Student: The target is a DUF4326 domain-containing protein from the Terrabacteria group: MQKVVNRRKDREEVYIGRGSKWGNPFKVGEHGAKGECVQLFTEWICRGEGRYLLNQLGELEGKTLGCYCAPKGGTDHTHRPWVCHGQVLLALLQHRRAKLSRRAAA
The starting antibody Fv is: VH: EVQLQQSGAELVKPGASVKLSCTASGFTVTSKYMHWVKQRPEQGLEWIGRILRKLGLLKYDPKFQGKATITADTSSNAAYLQLSSLTSEDTAVYFCARGPFQLYYWGQGTLVTVSS VL: DIVLTQSPASLAVSLGQRATISCRASESVSDIVSEYLHWYQQKPGQPPKLLIYRVSNLQSGIPTRFSGSGSRTDFTLTINPVEADDVATYYCQQSLDLPYAFGGGTKLEIK

Tutor: All structures and binding effects here are computed predictions, not laboratory measurements.

Student: Numbering each chain sequentially, what about VH F101Y + VL D31E + VL Y100F?

Tutor: VH F101 rests on target Q39, L40 and E43, VL D31 grazes target T42, and VL Y100 hydrogen-bonds to target E43. Predicted affinity falls, and no reliable pose emerges. The added hydroxyl may fit poorly against target L40.

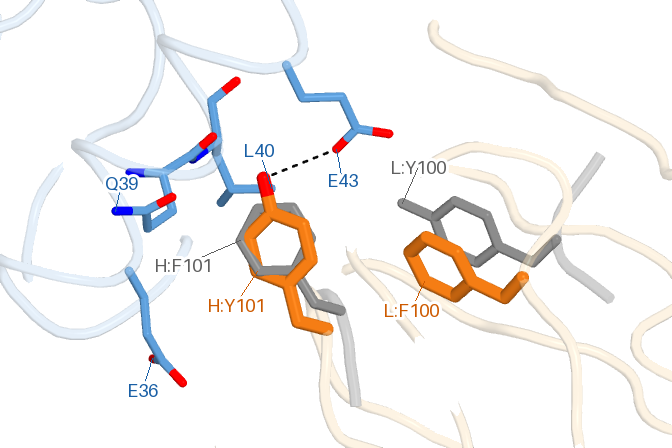
VH F101Y + VL Y100F near target Q39, L40 and E43, with old side chains gray, new ones orange and target residues blue. These views use one predicted model apiece and draw its polar contacts as dashes; the description keeps to bonds found in a majority of the models.

Student: And VH P100G + VL D97N?

Tutor: The proline touches target E36 and L40, the aspartate target R47. The calculation disfavors this candidate, leaving its placement uncertain. Glycine may loosen CDR-H3, while asparagine removes a complementary charge.

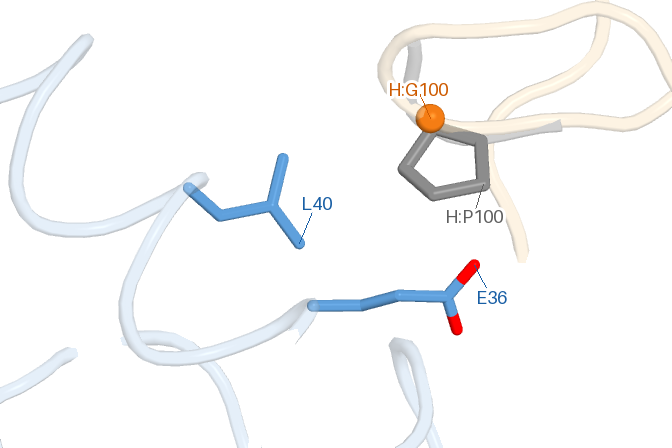
VH P100G, overlaid on the earlier pose, near target E36 and L40.

Student: What does VH R50W + VH L57F do?

Tutor: The arginine forms a salt bridge with target E43, and the leucine meets target F26. The modelled interaction gets weaker, with no dependable pose. Tryptophan cannot keep that bridge, a plausible cause.

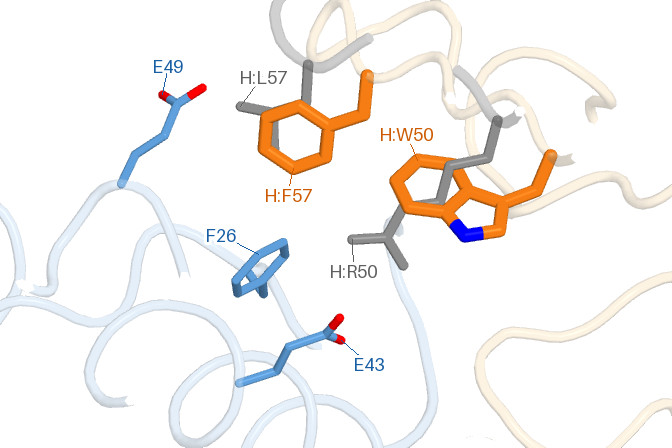
VH R50W + VH L57F near target F26, E43 and E49.

Student: How about VH R50P + VH L55V + VL Y36F?

Tutor: Besides that bridging arginine, these replace a leucine against target F26 and H31 and a tyrosine against target Q39. They are predicted to be harmful. The pose is unresolved, but the bridge is again a suspect.

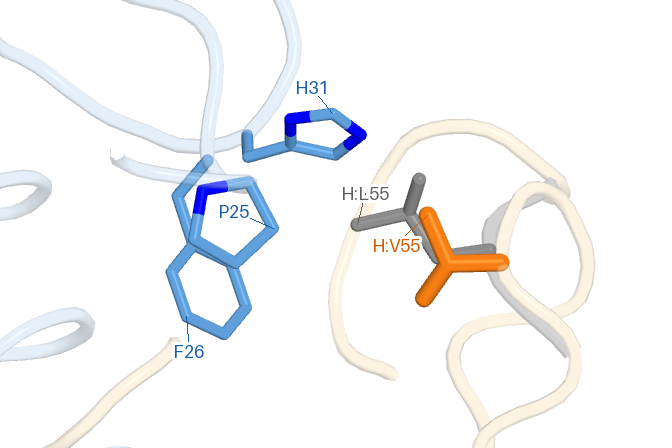
VH L55V, overlaid on the earlier pose, near target P25, F26 and H31.

Student: And VH L55R + VL L96Q?

Tutor: The leucines lie against target F26 and H31, and target R47, respectively. Predicted affinity drops, without a trustworthy pose. Polar replacements may sacrifice hydrophobic packing.

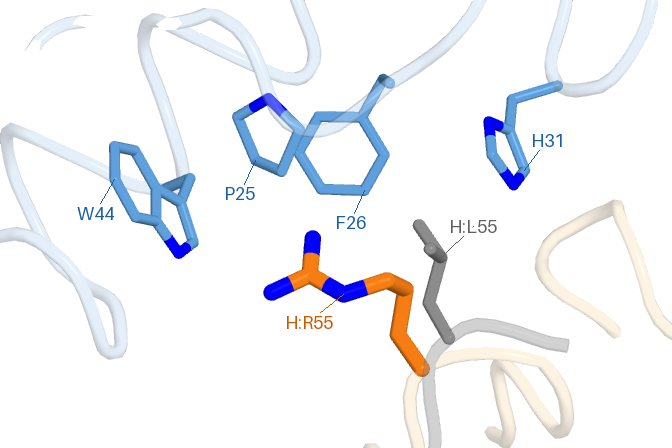
VH L55R near target P25, F26, H31 and W44.

Student: What about VH L52H + VL L96D?

Tutor: VH L52 also covers target F26 and H31, while VL L96 meets target R47. This pair is disfavored by the calculation and cannot be placed reliably. Perhaps a possible charge pair cannot repay losing two leucines.

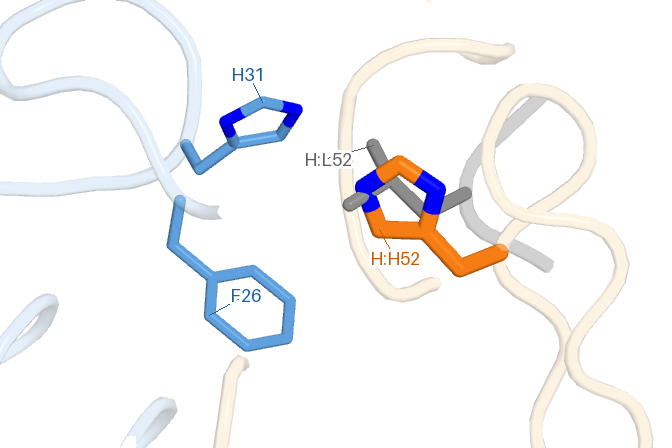
VH L52H near target F26 and H31.

Student: How does VH K54D + VL V33A fare?

Tutor: The lysine forms a salt bridge with target E30. The valine touches target T42 and W82, its backbone hydrogen-bonding to target R80. Predicted affinity rises sharply, making this the best design so far. Alanine keeps those contacts and may fit more comfortably. Aspartate puts like charges together, however, so the contacts don't explain the size of the gain.

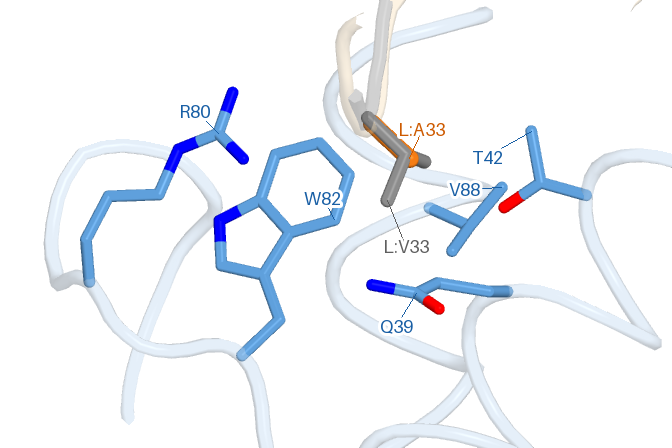
VL V33A near target Q39, T42, R80, W82 and V88.

Student: Building on that, VH Y33H + VH L57F + VL L98F?

Tutor: The tyrosine touches target L40, VH L57 reaches only target F26, and VL L98 has no steady partner. The modelled interaction gets stronger, and all three carry forward. Histidine keeps target L40, VH F57 spans target F26, W44 and E49, and VL F98 reaches target E43. The larger rings probably cover more surface.

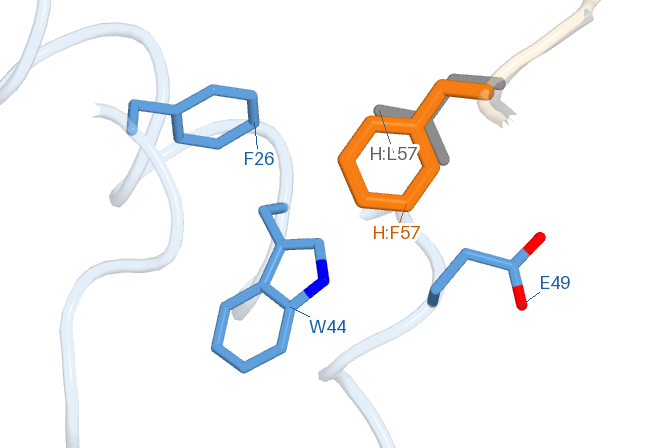
VH L57F near target F26, W44 and E49.

Student: What about VH F57L + VL A33V + VL L96F?

Tutor: The first two undo replacements facing target F26, W44 and E49, and target T42, R80 and W82. VL L96 contacts target R47. Predicted affinity falls. That last contact survives, but VH L57 loses target W44 and E49, and VL V33 loses its bond to target R80. Either loss could matter.

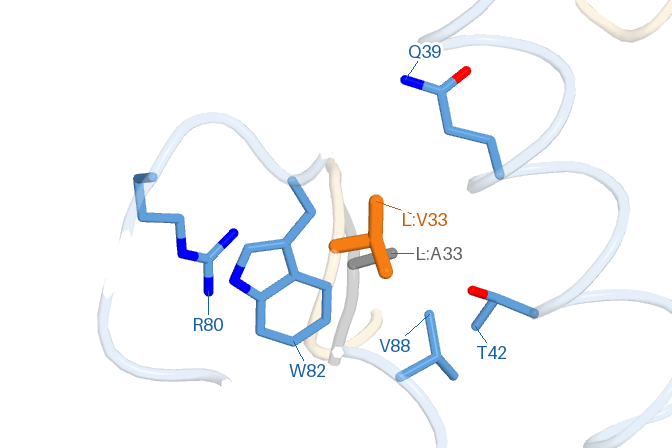
VL A33V near target Q39, T42, R80, W82 and V88.

Student: And VH D54E + VH Y104Q + VL Y36F?

Tutor: These residues sit near target E30, brush target E36 and rest on target Q39, respectively. The calculation strongly disfavors the candidate. Glutamate hydrogen-bonds to target H31 but still faces a like charge, glutamine has no steady partner, and phenylalanine keeps target Q39. Neighboring CDR-L1 contacts disappear, suggesting that loop is disturbed.

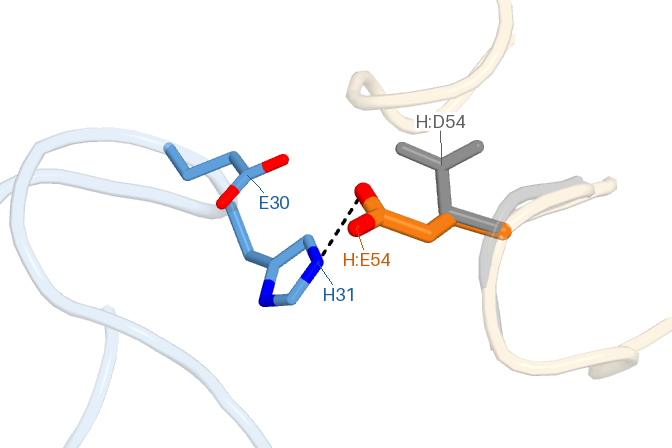
VH D54E near target E30 and H31.

Student: What happens with VH K32H + VL D31I?

Tutor: The lysine hydrogen-bonds to target E30's backbone. The aspartate now touches target T42 and forms a salt bridge with target R47. The modelled interaction gets much weaker. Both polar links vanish, a likely cause, even though VL D97 takes over bridging to target R47.

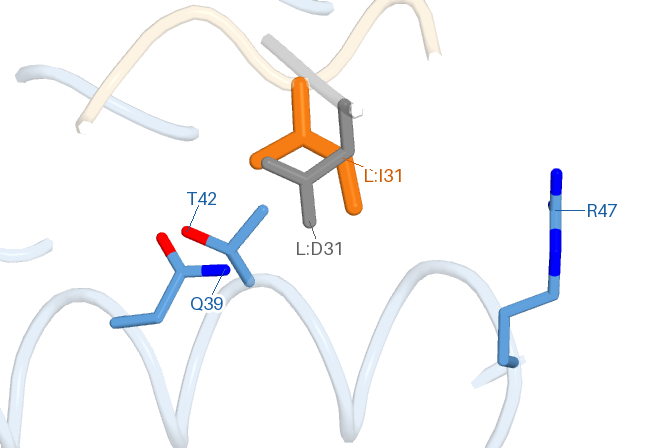
VL D31I near target Q39, T42 and R47.

Student: How about VH F57Y + VL L96Y?

Tutor: The phenylalanine lies against target F26, W44 and E49, the leucine against target R47. The pair is predicted to be harmful. Those contacts persist, and VH Y57 adds a hydrogen bond to target W44, so contacts don't explain this result.

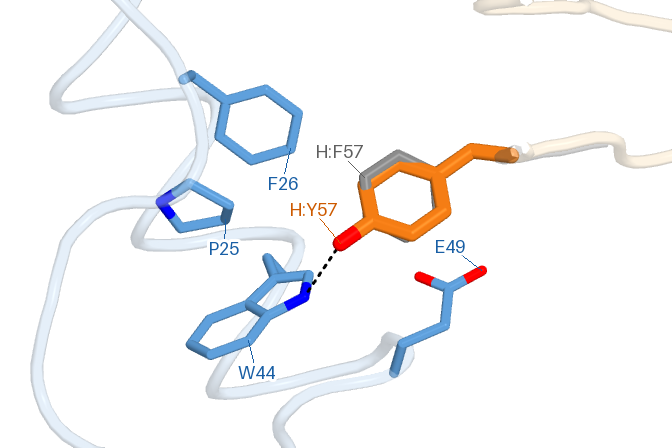
VH F57Y near target P25, F26, W44 and E49.

Student: And VH L55F + VH F57S?

Tutor: The leucine covers target P25, F26 and H31, the phenylalanine target F26, W44 and E49. Predicted affinity declines. The new ring finds no extra partners and serine holds none, suggesting that aromatic bulk is more useful at VH 57.

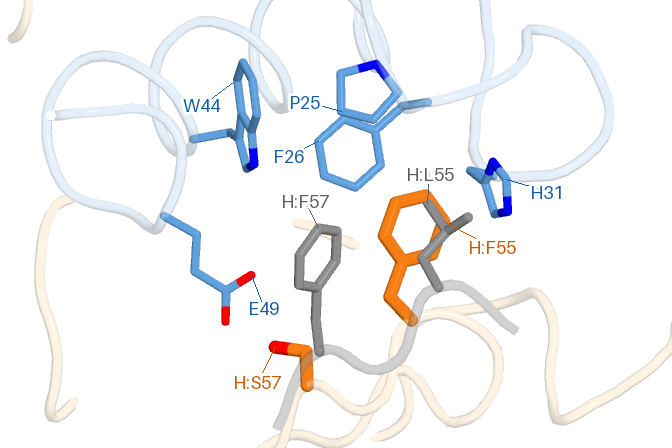
VH L55F + VH F57S near target P25, F26, H31, W44 and E49.

Student: What does VL S34A + VL Y100H do?

Tutor: The serine touches target Q39, and the tyrosine hydrogen-bonds to target E43. The calculation favors this pair, giving a new best design so far. Alanine keeps its contact and VL I32 gains target T42, perhaps through a better-seated CDR-L1. Histidine has no steady partner, so the tyrosine's bond appears dispensable.

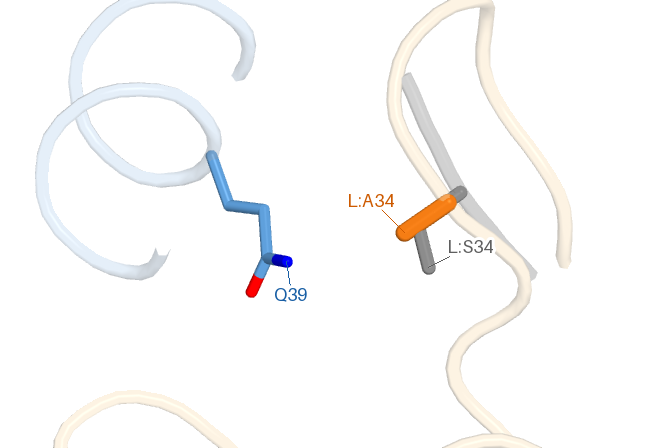
VL S34A beside target Q39.

Student: And VH S31G + VH P100A + VH F101D?

Tutor: The serine skims target E30 and H31, the proline meets target E36 and L40, and the phenylalanine covers target Q39, L40 and E43. Predicted affinity falls steeply. Glycine changes little, alanine loses target E36, and aspartate only grazes target Q39. Trading a ring for negative charge near target E43 is probably costly.

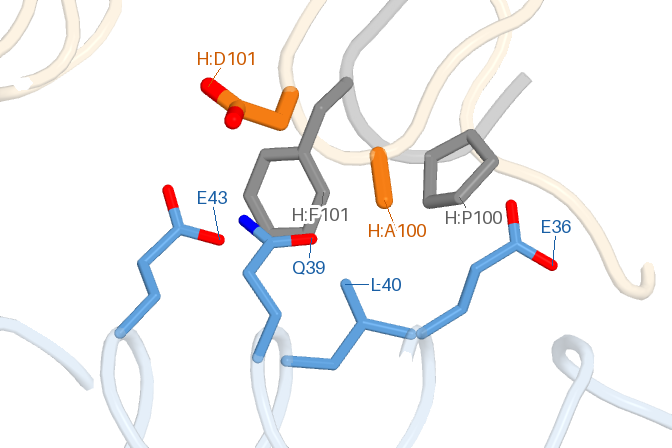
VH P100A + VH F101D near target E36, Q39, L40 and E43.

Student: What about VH D54H + VH F57M + VH P100Y?

Tutor: The aspartate neighbors target E30, the phenylalanine spans target F26, W44 and E49, and the proline touches target E36 and L40. The modelled interaction gets far weaker. Histidine hydrogen-bonds to target E30 and H31, and tyrosine to the backbone of target H31 and G32, but methionine keeps only target F26. Lost packing and an altered CDR-H3 may outweigh the new bonds.

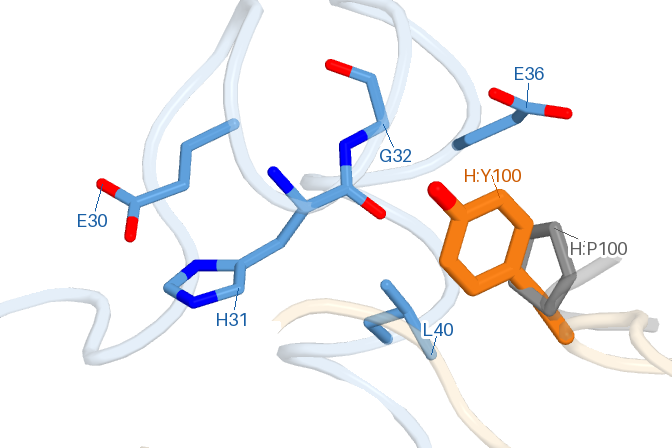
VH P100Y near target E30, H31, G32, E36 and L40.

Student: Which design is best overall?

Tutor: The one carrying VH Y33H + VH K54D + VH L57F + VL V33A + VL S34A + VL L98F + VL Y100H, with far higher predicted affinity than the start: VH: EVQLQQSGAELVKPGASVKLSCTASGFTVTSKHMHWVKQRPEQGLEWIGRILRDLGFLKYDPKFQGKATITADTSSNAAYLQLSSLTSEDTAVYFCARGPFQLYYWGQGTLVTVSS VL: DIVLTQSPASLAVSLGQRATISCRASESVSDIAAEYLHWYQQKPGQPPKLLIYRVSNLQSGIPTRFSGSGSRTDFTLTINPVEADDVATYYCQQSLDFPHAFGGGTKLEIK

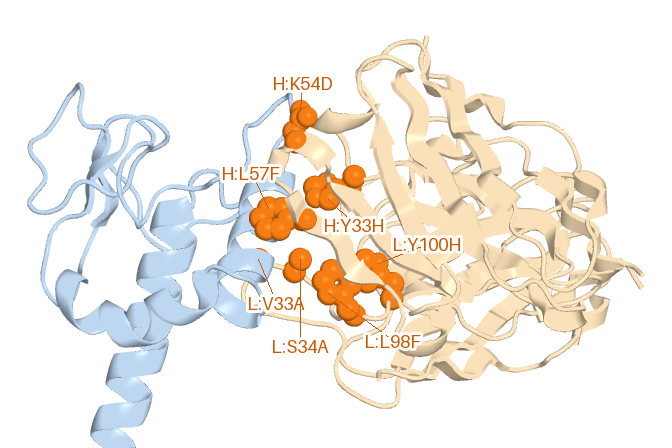
The final complex, target pale blue and binder pale orange, with changed side chains as orange spheres.

Student: What does this target want from a binder?

Tutor: Replacements came in groups, so individual roles are inferred. The predictions favor hydrophobic cover around target F26, from leucines at VH 52 and 55 and a phenylalanine at VH 57 that also reaches target W44. Against the helix bearing target Q39, L40 and E43, they favor VH P100, VH F101 and VL F98.

They also favor keeping VH R50 paired with target E43, VL D31 with target R47, and VH K32 with target E30's backbone. Small side chains suit VL 33 and 34, where CDR-L1 approaches target Q39, T42 and W82.

Candidates that swap the packing leucines or phenylalanines for polar residues are disfavored, as are those that give up packing while gaining hydrogen bonds.